# Reading mutations in a minibinder against an antibiotic biosynthesis monooxygenase

The target is an antibiotic biosynthesis monooxygenase from Actinomycetota, possibly a single domain of it.

Target sequence: MTTADSPLAVALVVRLVAKPDKADEVSNFLTDALRLANQEQGTVVWFALRTDMTTFWIVDAFPSNAERQAHLEGAIASSLLANADLLFDEPLEILQADVVAAKVPR

Starting minibinder, 91 residues: EEENKVTREDIKEAKKEVKKLIKKVGKANFEEKKVILYKLNRLMVATYIYLQQKGERELIRLVKKAFKVAETDLEKALKMHLKIVEKALAL

The two are predicted to dock like this:
């Protein structure tokens, strides 16, 4: 199987560092964002992760760059960026990546 | 690969597109403004990633402000973004 035949070809890794007094608000925002992610047909994999009190990650994957770009123009990204100064201590880090390998449920 | 990077050429094209959107926004109806907003969001994310790649902190702050302004004043956000893109190309 080649990368071109895979259902997942590209990904985003987004690092979010919440202000301490906004950490639960960020967690709630990400929990609520699942509804928007589920509406996006091209957003095949979407994880919102919390690695410590204030550090969160969005890790997601898409069949091609077209679906990745459609996700980036959507409401999750625009809402995060519009509220960034309120919620975060650091600028959001947005990394665009190739999927080198993936194991997902059938 | 190059699809994981936003290039200077992408930003030059973004400048052209935002200028077109500024000309359209003043006469746009509600539905046309929604389409313009989606296009602006795409351009602002591209600019954000480009500036991140260059380690630019001040212009990134302005992109975040333009996202916020776009929630209530699309025409102002478009004009703000044109200035940001012009500054980004001057780097």
């Amino acid at each position: 199987m080649t990368t071109a035949d895979s259902p997942l070809a590209v990904a985003l890794v987004v690092r979010l560092v919440a202000k301490p007094d906004k950490a639960d608000e960020v967690s709630n925002f990400l929990t609520d964002a699942l509804r928007l992610a589920n509406q996006e047909q091209g957003t095949v994999v979407w994880f919102a992760l919390r690695t410590d009190m204030t550090t969160f990650w969005i890790v997601d994957a898409f069949p091609s760059n077209a679906e990745r770009q459609a996700h980036l123009e959507g409401a999750i990204a625009s809402s995060l960026l519009a509220n960034a100064d309120l919620l975060f201590d650091e600028p959001l880090e947005i990394l665009q990546a190739d999927v080198v390998a993936a194991k997902v449920p059938r | 690969e190059e699809e994981n990077k936003v290039t200077r050429e992408d930003i030059k094209e973004a400048k052209k597109e935002v200028k077109k959107l500024i000309k359209k926004v003043g006469k746009a109806n509600f539905e046309e403004k929604k389409v313009i907003l989606y296009k602006l969001n795409r351009l602002m994310v591209a600019t954000y990633i480009y500036l991140q790649q260059k380690g630019e902190r001040e212009l990134i702050r302005l992109v975040k402000k333009a996202f916020k302004v776009a929630e209530t004043d699309l025409e102002k956000a478009l004009k703000m973004h044109l200035k940001i893109v012009e500054k980004a190309l001057a780097l």

Every structure and binding change here comes from a computational model, and none has been measured.

## 1. N4D

Asn4, in the binder's N-terminal loop, hydrogen-bonds to target Arg68 and Asp98 and rests against Gln96 and Ala97. Would dropping N4D mean missing a better predicted binder?

No, predicted binding falls sharply. Asp4 holds no lasting contact, plausibly because target Asp98 repels its negative charge. The starting design remains the parent sequence, the best so far and the base for the next mutant.

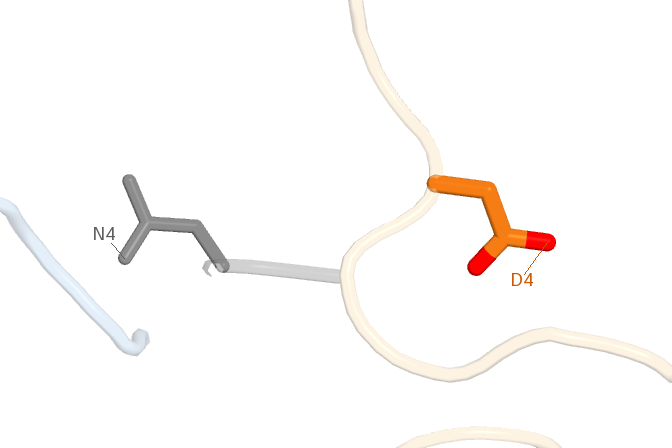
N4D, with the old binder laid onto the new pose, the old side chain gray and the new one orange; target residues, blue in close-ups, are too distant to appear. Only one of the repeated predictions is pictured each time, with dashes for its possible hydrogen bonds; some don't hold up in repeat predictions, and the text doesn't count them.

## 2. K68Y

Binder Lys68, on helix 3, leans on target Ala82. Would K68Y be worth keeping?

Not especially, as modelled binding barely changes. Tyr68 meets the same alanine, whose methyl group probably offers a ring little extra surface. The parent sequence keeps lysine.

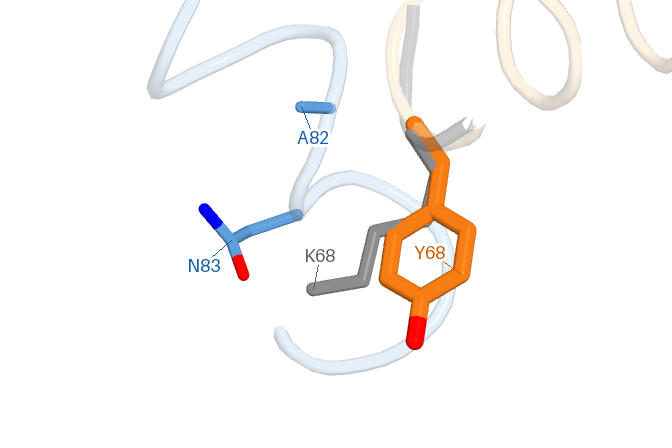
K68Y beside target Ala82 and Asn83.

## 3. V6A

Val6, in the binder's N-terminal loop, only grazes target Gln96. Is there a predicted binding penalty from V6A?

Yes, a large one. Ala6 still grazes Gln96, while binder Lys64 loses contact with target Ala84. The local contacts do not explain so large a loss, though valine's branched side chain may help position the loop. Val6 stays.

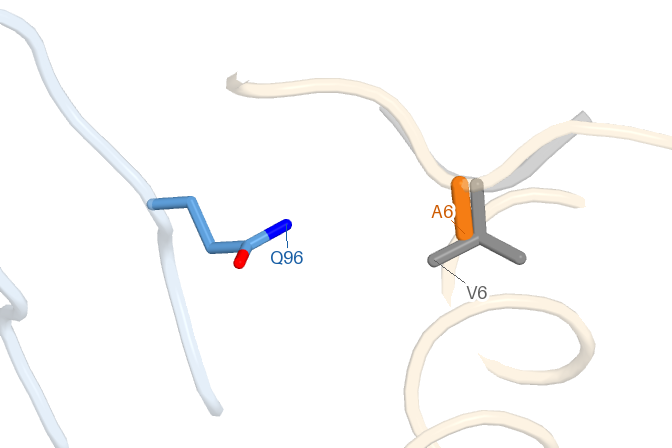
V6A beside target Gln96.

## 4. K64R

Binder Lys64, on helix 3, lies against target Ala84 and forms a salt bridge with Asp85. What is the verdict on K64R?

It is favorable, with stronger predicted binding. Arg64 has the same partners, so no new contact explains the gain. Its broad guanidinium group may simply meet the carboxylate at a better angle. K64R joins the parent sequence.

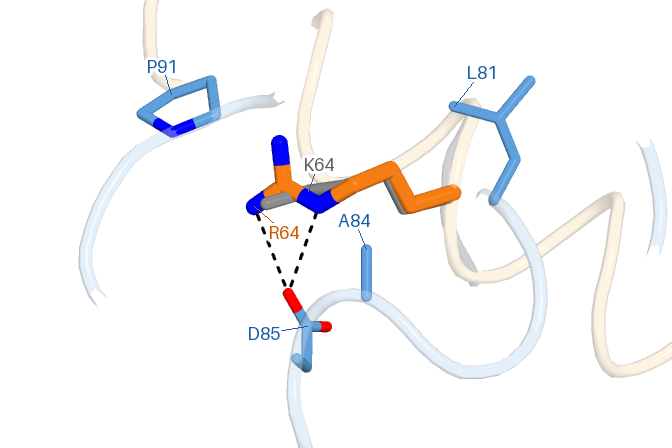
K64R with target Leu81, Ala84, Asp85 and Pro91.

## 5. Q52M+E71K

Binder Gln52, on helix 2, contacts target Glu93 and Ile94 and hydrogen-bonds to the Ile94 backbone. Binder Glu71, on helix 3, touches target Ala82. Does Q52M+E71K make a weaker predicted binder?

Yes, a much weaker one. Both new residues keep their neighbors, but methionine cannot replace the amide's hydrogen bond. Binder Ile49 and Lys68 also lose target Gln96 and Ala82, respectively, while binder Asn41 gains target Ser78. The missing backbone bond is a reasonable suspect, although either mutation could be responsible. Neither is kept.

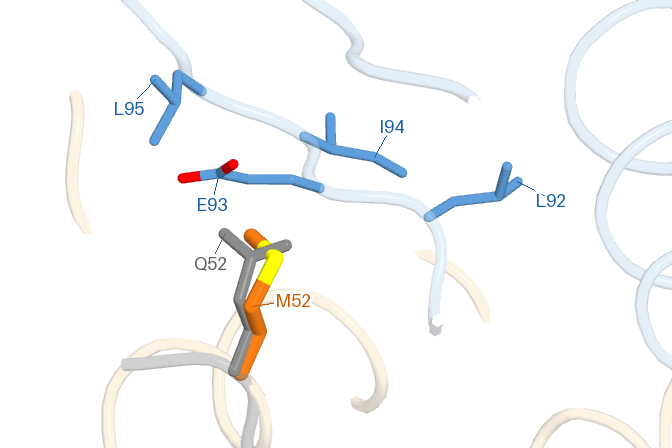
Q52M along target Leu92, Glu93, Ile94 and Leu95.

## 6. E1S

Glu1, at the tip of the binder's N-terminal loop, brushes target Asp98. Would passing over E1S mean missing an improvement?

Yes, this mutant is predicted to bind better. Ser1 hydrogen-bonds to Asp98, and the likely benefit is that a hydroxyl donor replaces a negative charge beside another acid. E1S is carried forward.

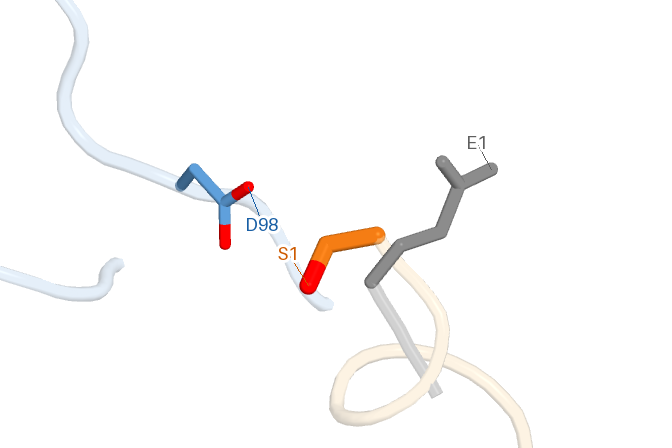
E1S beside target Asp98.

## 7. R42H+Q52F

On binder helix 2, Arg42 forms a salt bridge with target Glu73, while Gln52 lies along target Glu93 and Ile94 and bonds to the latter's backbone. Would R42H+Q52F be worth adopting?

No, computed binding declines. His42 touches target Gln69 and Glu73 without a salt bridge, and Phe52 touches Pro91 and Glu93 without a backbone bond. The effects cannot be separated, but replacing Gln52 again accompanies a loss, which suggests that its amide matters. The parent sequence is unchanged.

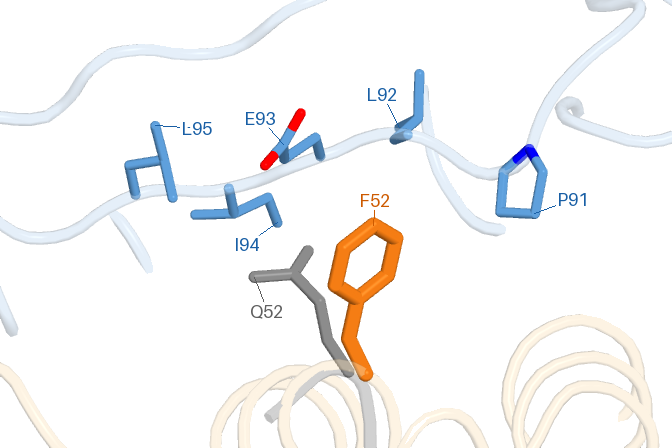
Q52F with target residues Pro91 through Leu95.

## 8. I49H+R64K

Binder Ile49, on helix 2, sits against target Ile94 and Gln96. Binder Arg64 touches target Ala84 and pairs with Asp85. Does I49H+R64K carry a penalty?

Yes, the predicted penalty is severe. The mutant cannot be placed reliably on the target, so its contacts are unknown. R64K undoes an earlier gain, and a polar histidine ring may fit poorly against Ile94, but their shares of the loss are unclear. Both are left behind.

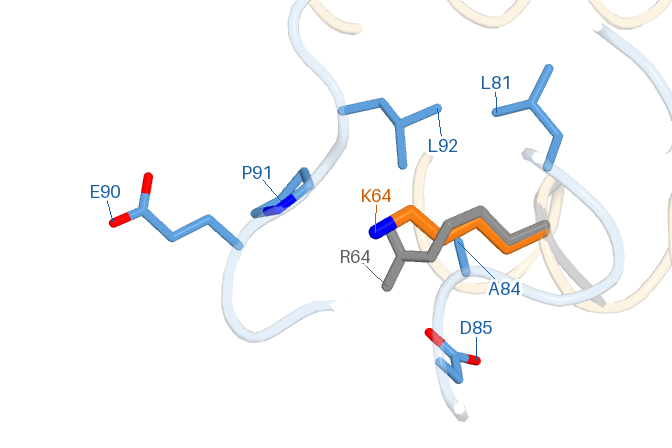
R64K laid onto the earlier design's pose, near target Leu81, Ala84, Asp85 and Pro91.

## 9. Y38R

Binder Tyr38, on helix 2, makes only glancing contact with target Glu73. How does Y38R fare?

It fares well, and binding is expected to strengthen. Arg38 lies against Glu73, forms a salt bridge with it and hydrogen-bonds to the backbone of target Ala70. The gain could come from these contacts, from removing an awkward aromatic ring, or both. Y38R enters the parent sequence.

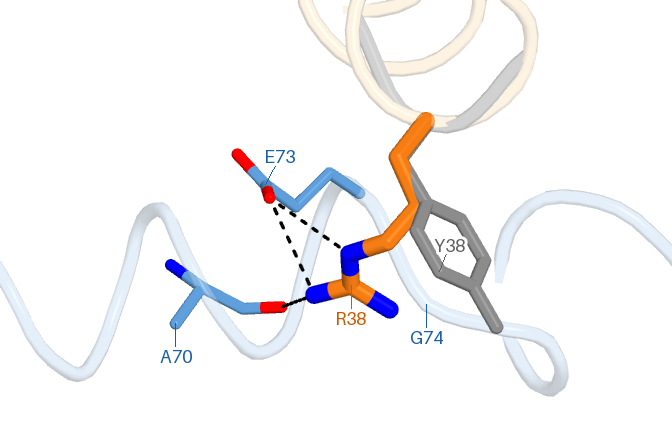
Y38R with target Ala70, Glu73 and Gly74.

## 10. R42S

With Arg38 in place, binder Arg42 now scarcely reaches target Glu73. Might R42S weaken predicted binding?

No, it comes out about equivalent. Ser42 touches Glu73 and hydrogen-bonds to it. Binder Arg38 already supplies a countercharge, which may make a second arginine dispensable. The mutation is not carried forward.

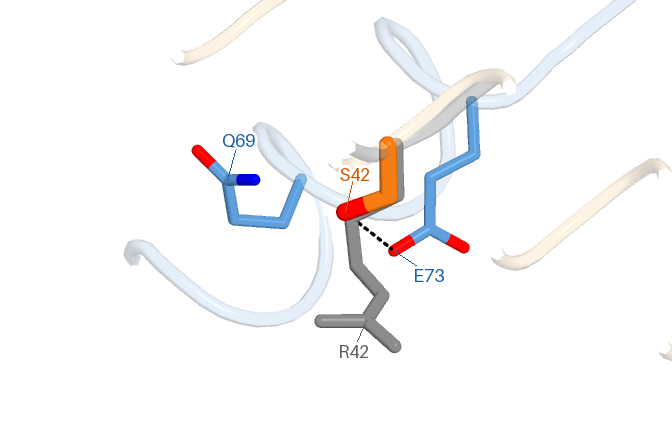
R42S beside target Gln69 and Glu73.

## 11. R42G+I60Q

Binder Arg42 still only skims target Glu73, and binder Ile60, on helix 3, has no consistent target contact. Would discarding R42G+I60Q mean losing a better predicted binder?

Yes, modelled binding improves. Gly42 lightly touches target Gln69 and Glu73, and Gln60 just reaches Pro91. Binder Arg57 now rests on target Pro91, while binder Gln52 loses its packing against Ile94 but keeps the backbone bond. A small shift in how the helices sit may explain the gain, though neither mutation can be credited alone. Both join the parent sequence.

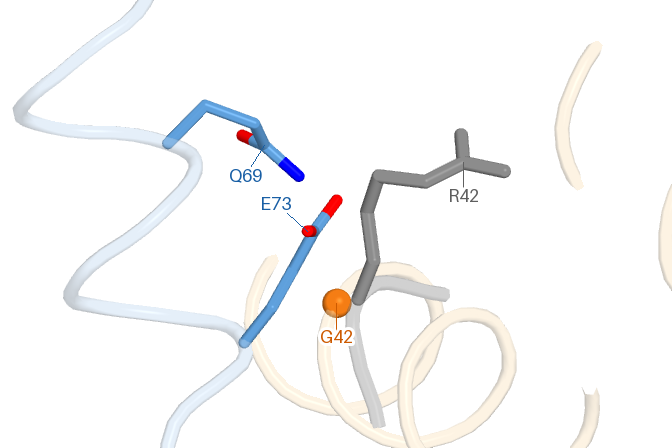
R42G beside target Gln69 and Glu73.

## 12. K5Y

Lys5, in the binder's N-terminal loop, has marginal contact with target Gln96. If K5Y were adopted, would it earn its place?

Not really, since predicted binding hardly moves. Tyr5 is just as marginal, so the ring apparently finds nothing to settle against. Lys5 remains.

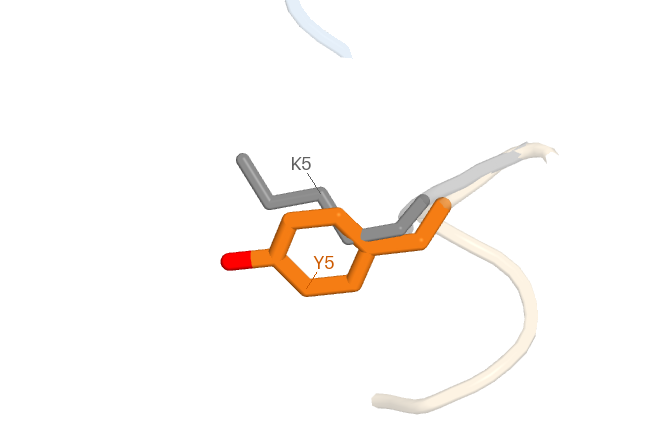
K5Y, with no target residue near enough to draw.

## 13. H81M+I84V

Binder His81 and Ile84 lie on helix 4, and neither keeps contact with the target. Is there any cost to H81M+I84V?

None is predicted, and no bonus either. Met81 and Val84 also stay off the interface, which probably explains the result. Binder Asn41 gains a hydrogen bond to the backbone of target Glu73 without evident benefit. The parent sequence stands.

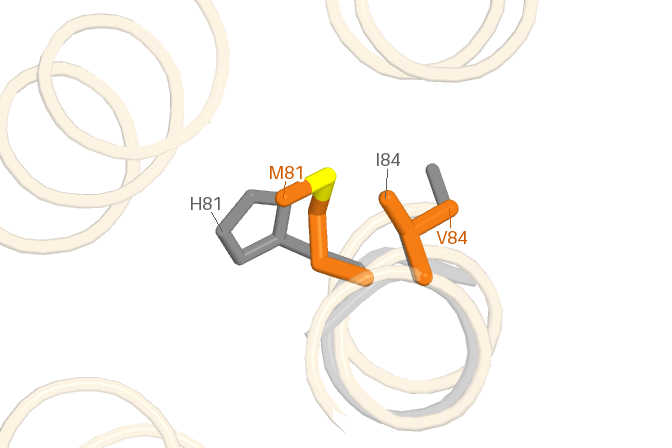
H81M+I84V, with no target residue near enough to draw.

## 14. N4T

Binder Asn4 now hydrogen-bonds to target Arg68, Asp98 and the Ala97 backbone, and through its own backbone to Gln96. It also nestles against Gln96 and Ala97. What is the verdict on N4T?

It is neutral, with no real change in computed binding. Thr4 keeps the packing but none of those hydrogen bonds. Their loss alone therefore seems unlikely to explain N4D, and aspartate's charge becomes the stronger suspect. Asn4 is retained.

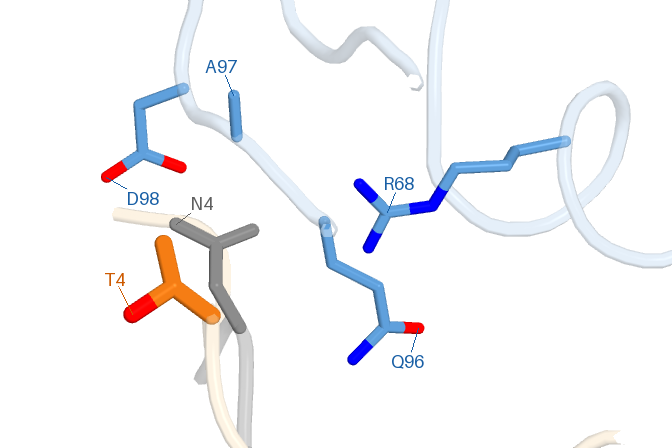
N4T with target Arg68, Gln96, Ala97 and Asp98.

## 15. E71S

Binder Glu71 rests on target Ala82 from helix 3. Does E71S make the predicted binding weaker?

No, it stays about the same. The shorter Ser71 loses steady contact, and binder Lys68 also comes away from Ala82. These contacts between charged side chains and a small alanine appear to contribute little. The parent sequence keeps Glu71.

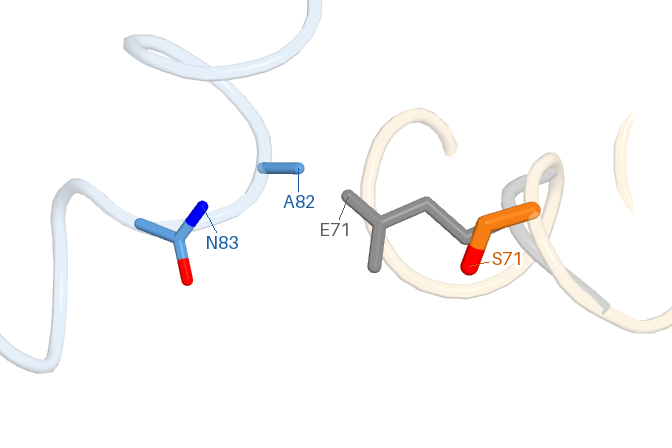
E71S beside target Ala82 and Asn83.

## 16. I49S

Binder Ile49 reaches from helix 2 to Ile94 and Gln96 on the target's strand. Would skipping I49S mean missing an improvement?

No, the mutant is expected to bind about as well as the parent sequence. Ser49 only brushes Gln96, and binder Asn4 loses its backbone bond to that residue. A hydrophobic side chain thus seems optional here, so if histidine did harm earlier, its bulk or shape is a likelier cause than polarity. Ile49 stays.

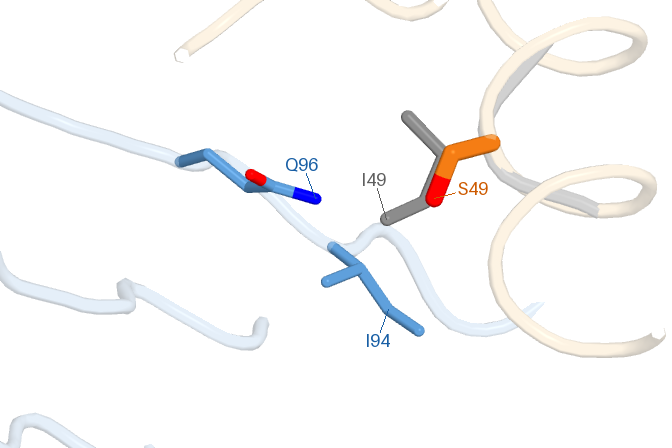
I49S beside target Ile94 and Gln96.

## 17. R38P

Binder Arg38 pairs with target Glu73 and hydrogen-bonds to the Ala70 backbone. Would R38P be worth keeping?

Not particularly, as modelled binding is little changed. Pro38 gives up both bonds and only grazes Glu73, while binder Asn41 gains a hydrogen bond to that residue's backbone. This bond may compensate, or the gain from Y38R may owe much to removing tyrosine. Arg38 remains in the parent sequence.

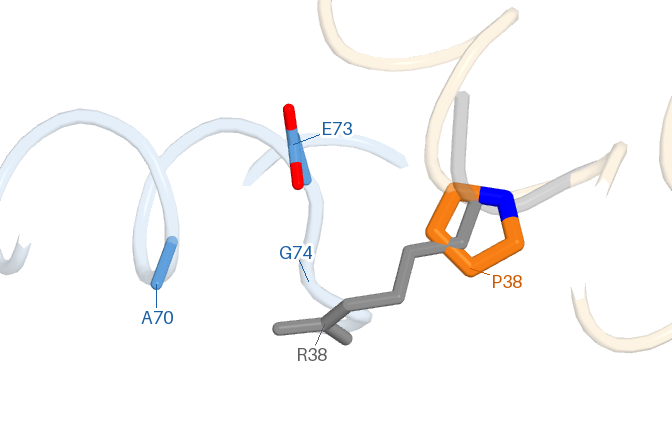
R38P with target Ala70, Glu73 and Gly74.

## 18. F67V

Binder Phe67, on helix 3, covers target Ser78, Leu81 and Ala82. Does F67V bring a penalty?

It brings neither a predicted penalty nor a bonus. Val67 reaches the same residues, suggesting that a smaller hydrophobic group suffices. Binder Arg64 gains contact with target Leu81, while binder Asn41 and Glu71 lose target Glu73 and Ala82, respectively. Phe67 is retained.

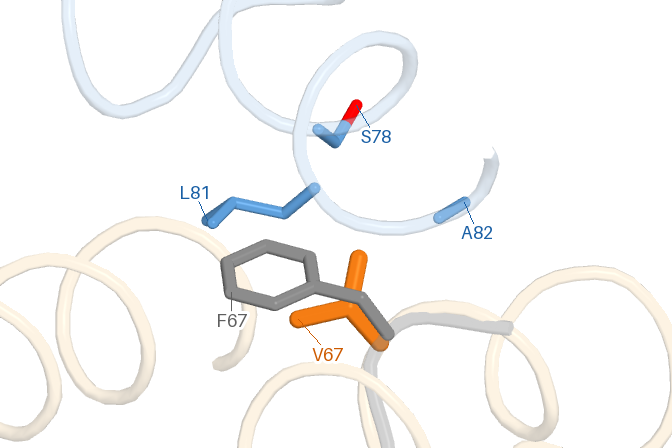
F67V with target Ser78, Leu81 and Ala82.

## What this target wants from a binder

The best design is mutant 11, which carries E1S+Y38R+R42G+I60Q+K64R. Its interface is modelled with confidence, and it is predicted to bind far better than the starting design.

Final sequence: SEENKVTREDIKEAKKEVKKLIKKVGKANFEEKKVILRKLNGLMVATYIYLQQKGERELQRLVRKAFKVAETDLEKALKMHLKIVEKALAL

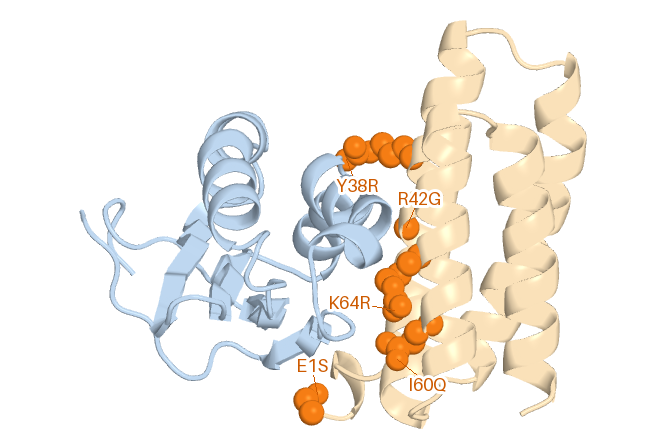
The final complex, with the target pale blue, the binder pale orange and the side chains that differ from the start as orange spheres.

Near target Asp98, the predictions favor neutral polar residues in the binder's N-terminal loop: serine at position 1, and asparagine or threonine at 4. They disfavor acids at both positions. They also strongly prefer valine to alanine at 6, despite its slight contact.

Along the target's strand, the favored design keeps binder Gln52 bonded to the Ile94 backbone. Hydrophobic replacements look risky, although they appear only in double mutants. Binder position 49 accepts isoleucine or serine, while histidine is suspect. Binder Val45 covers target Leu72, and binder Tyr48 lies against target Leu81, Leu92 and Ile94 while bonding to the Leu92 backbone. Both look central, but no mutant tests them.

Around target Glu73, the predictions favor arginine over tyrosine at binder position 38, though proline does about as well as arginine in the final design. With Arg38 present, position 42 can be small, and glycine there is favorable together with Gln60.

On binder helix 3, they favor arginine over lysine at 64, opposite target Asp85, and accept either phenylalanine or valine at 67, against target Leu81. The single mutations at binder positions 5, 68 and 71, and the pair on helix 4, offer no predicted gain. The clearest things to avoid are a negative charge at position 4 and trimming Val6 to alanine.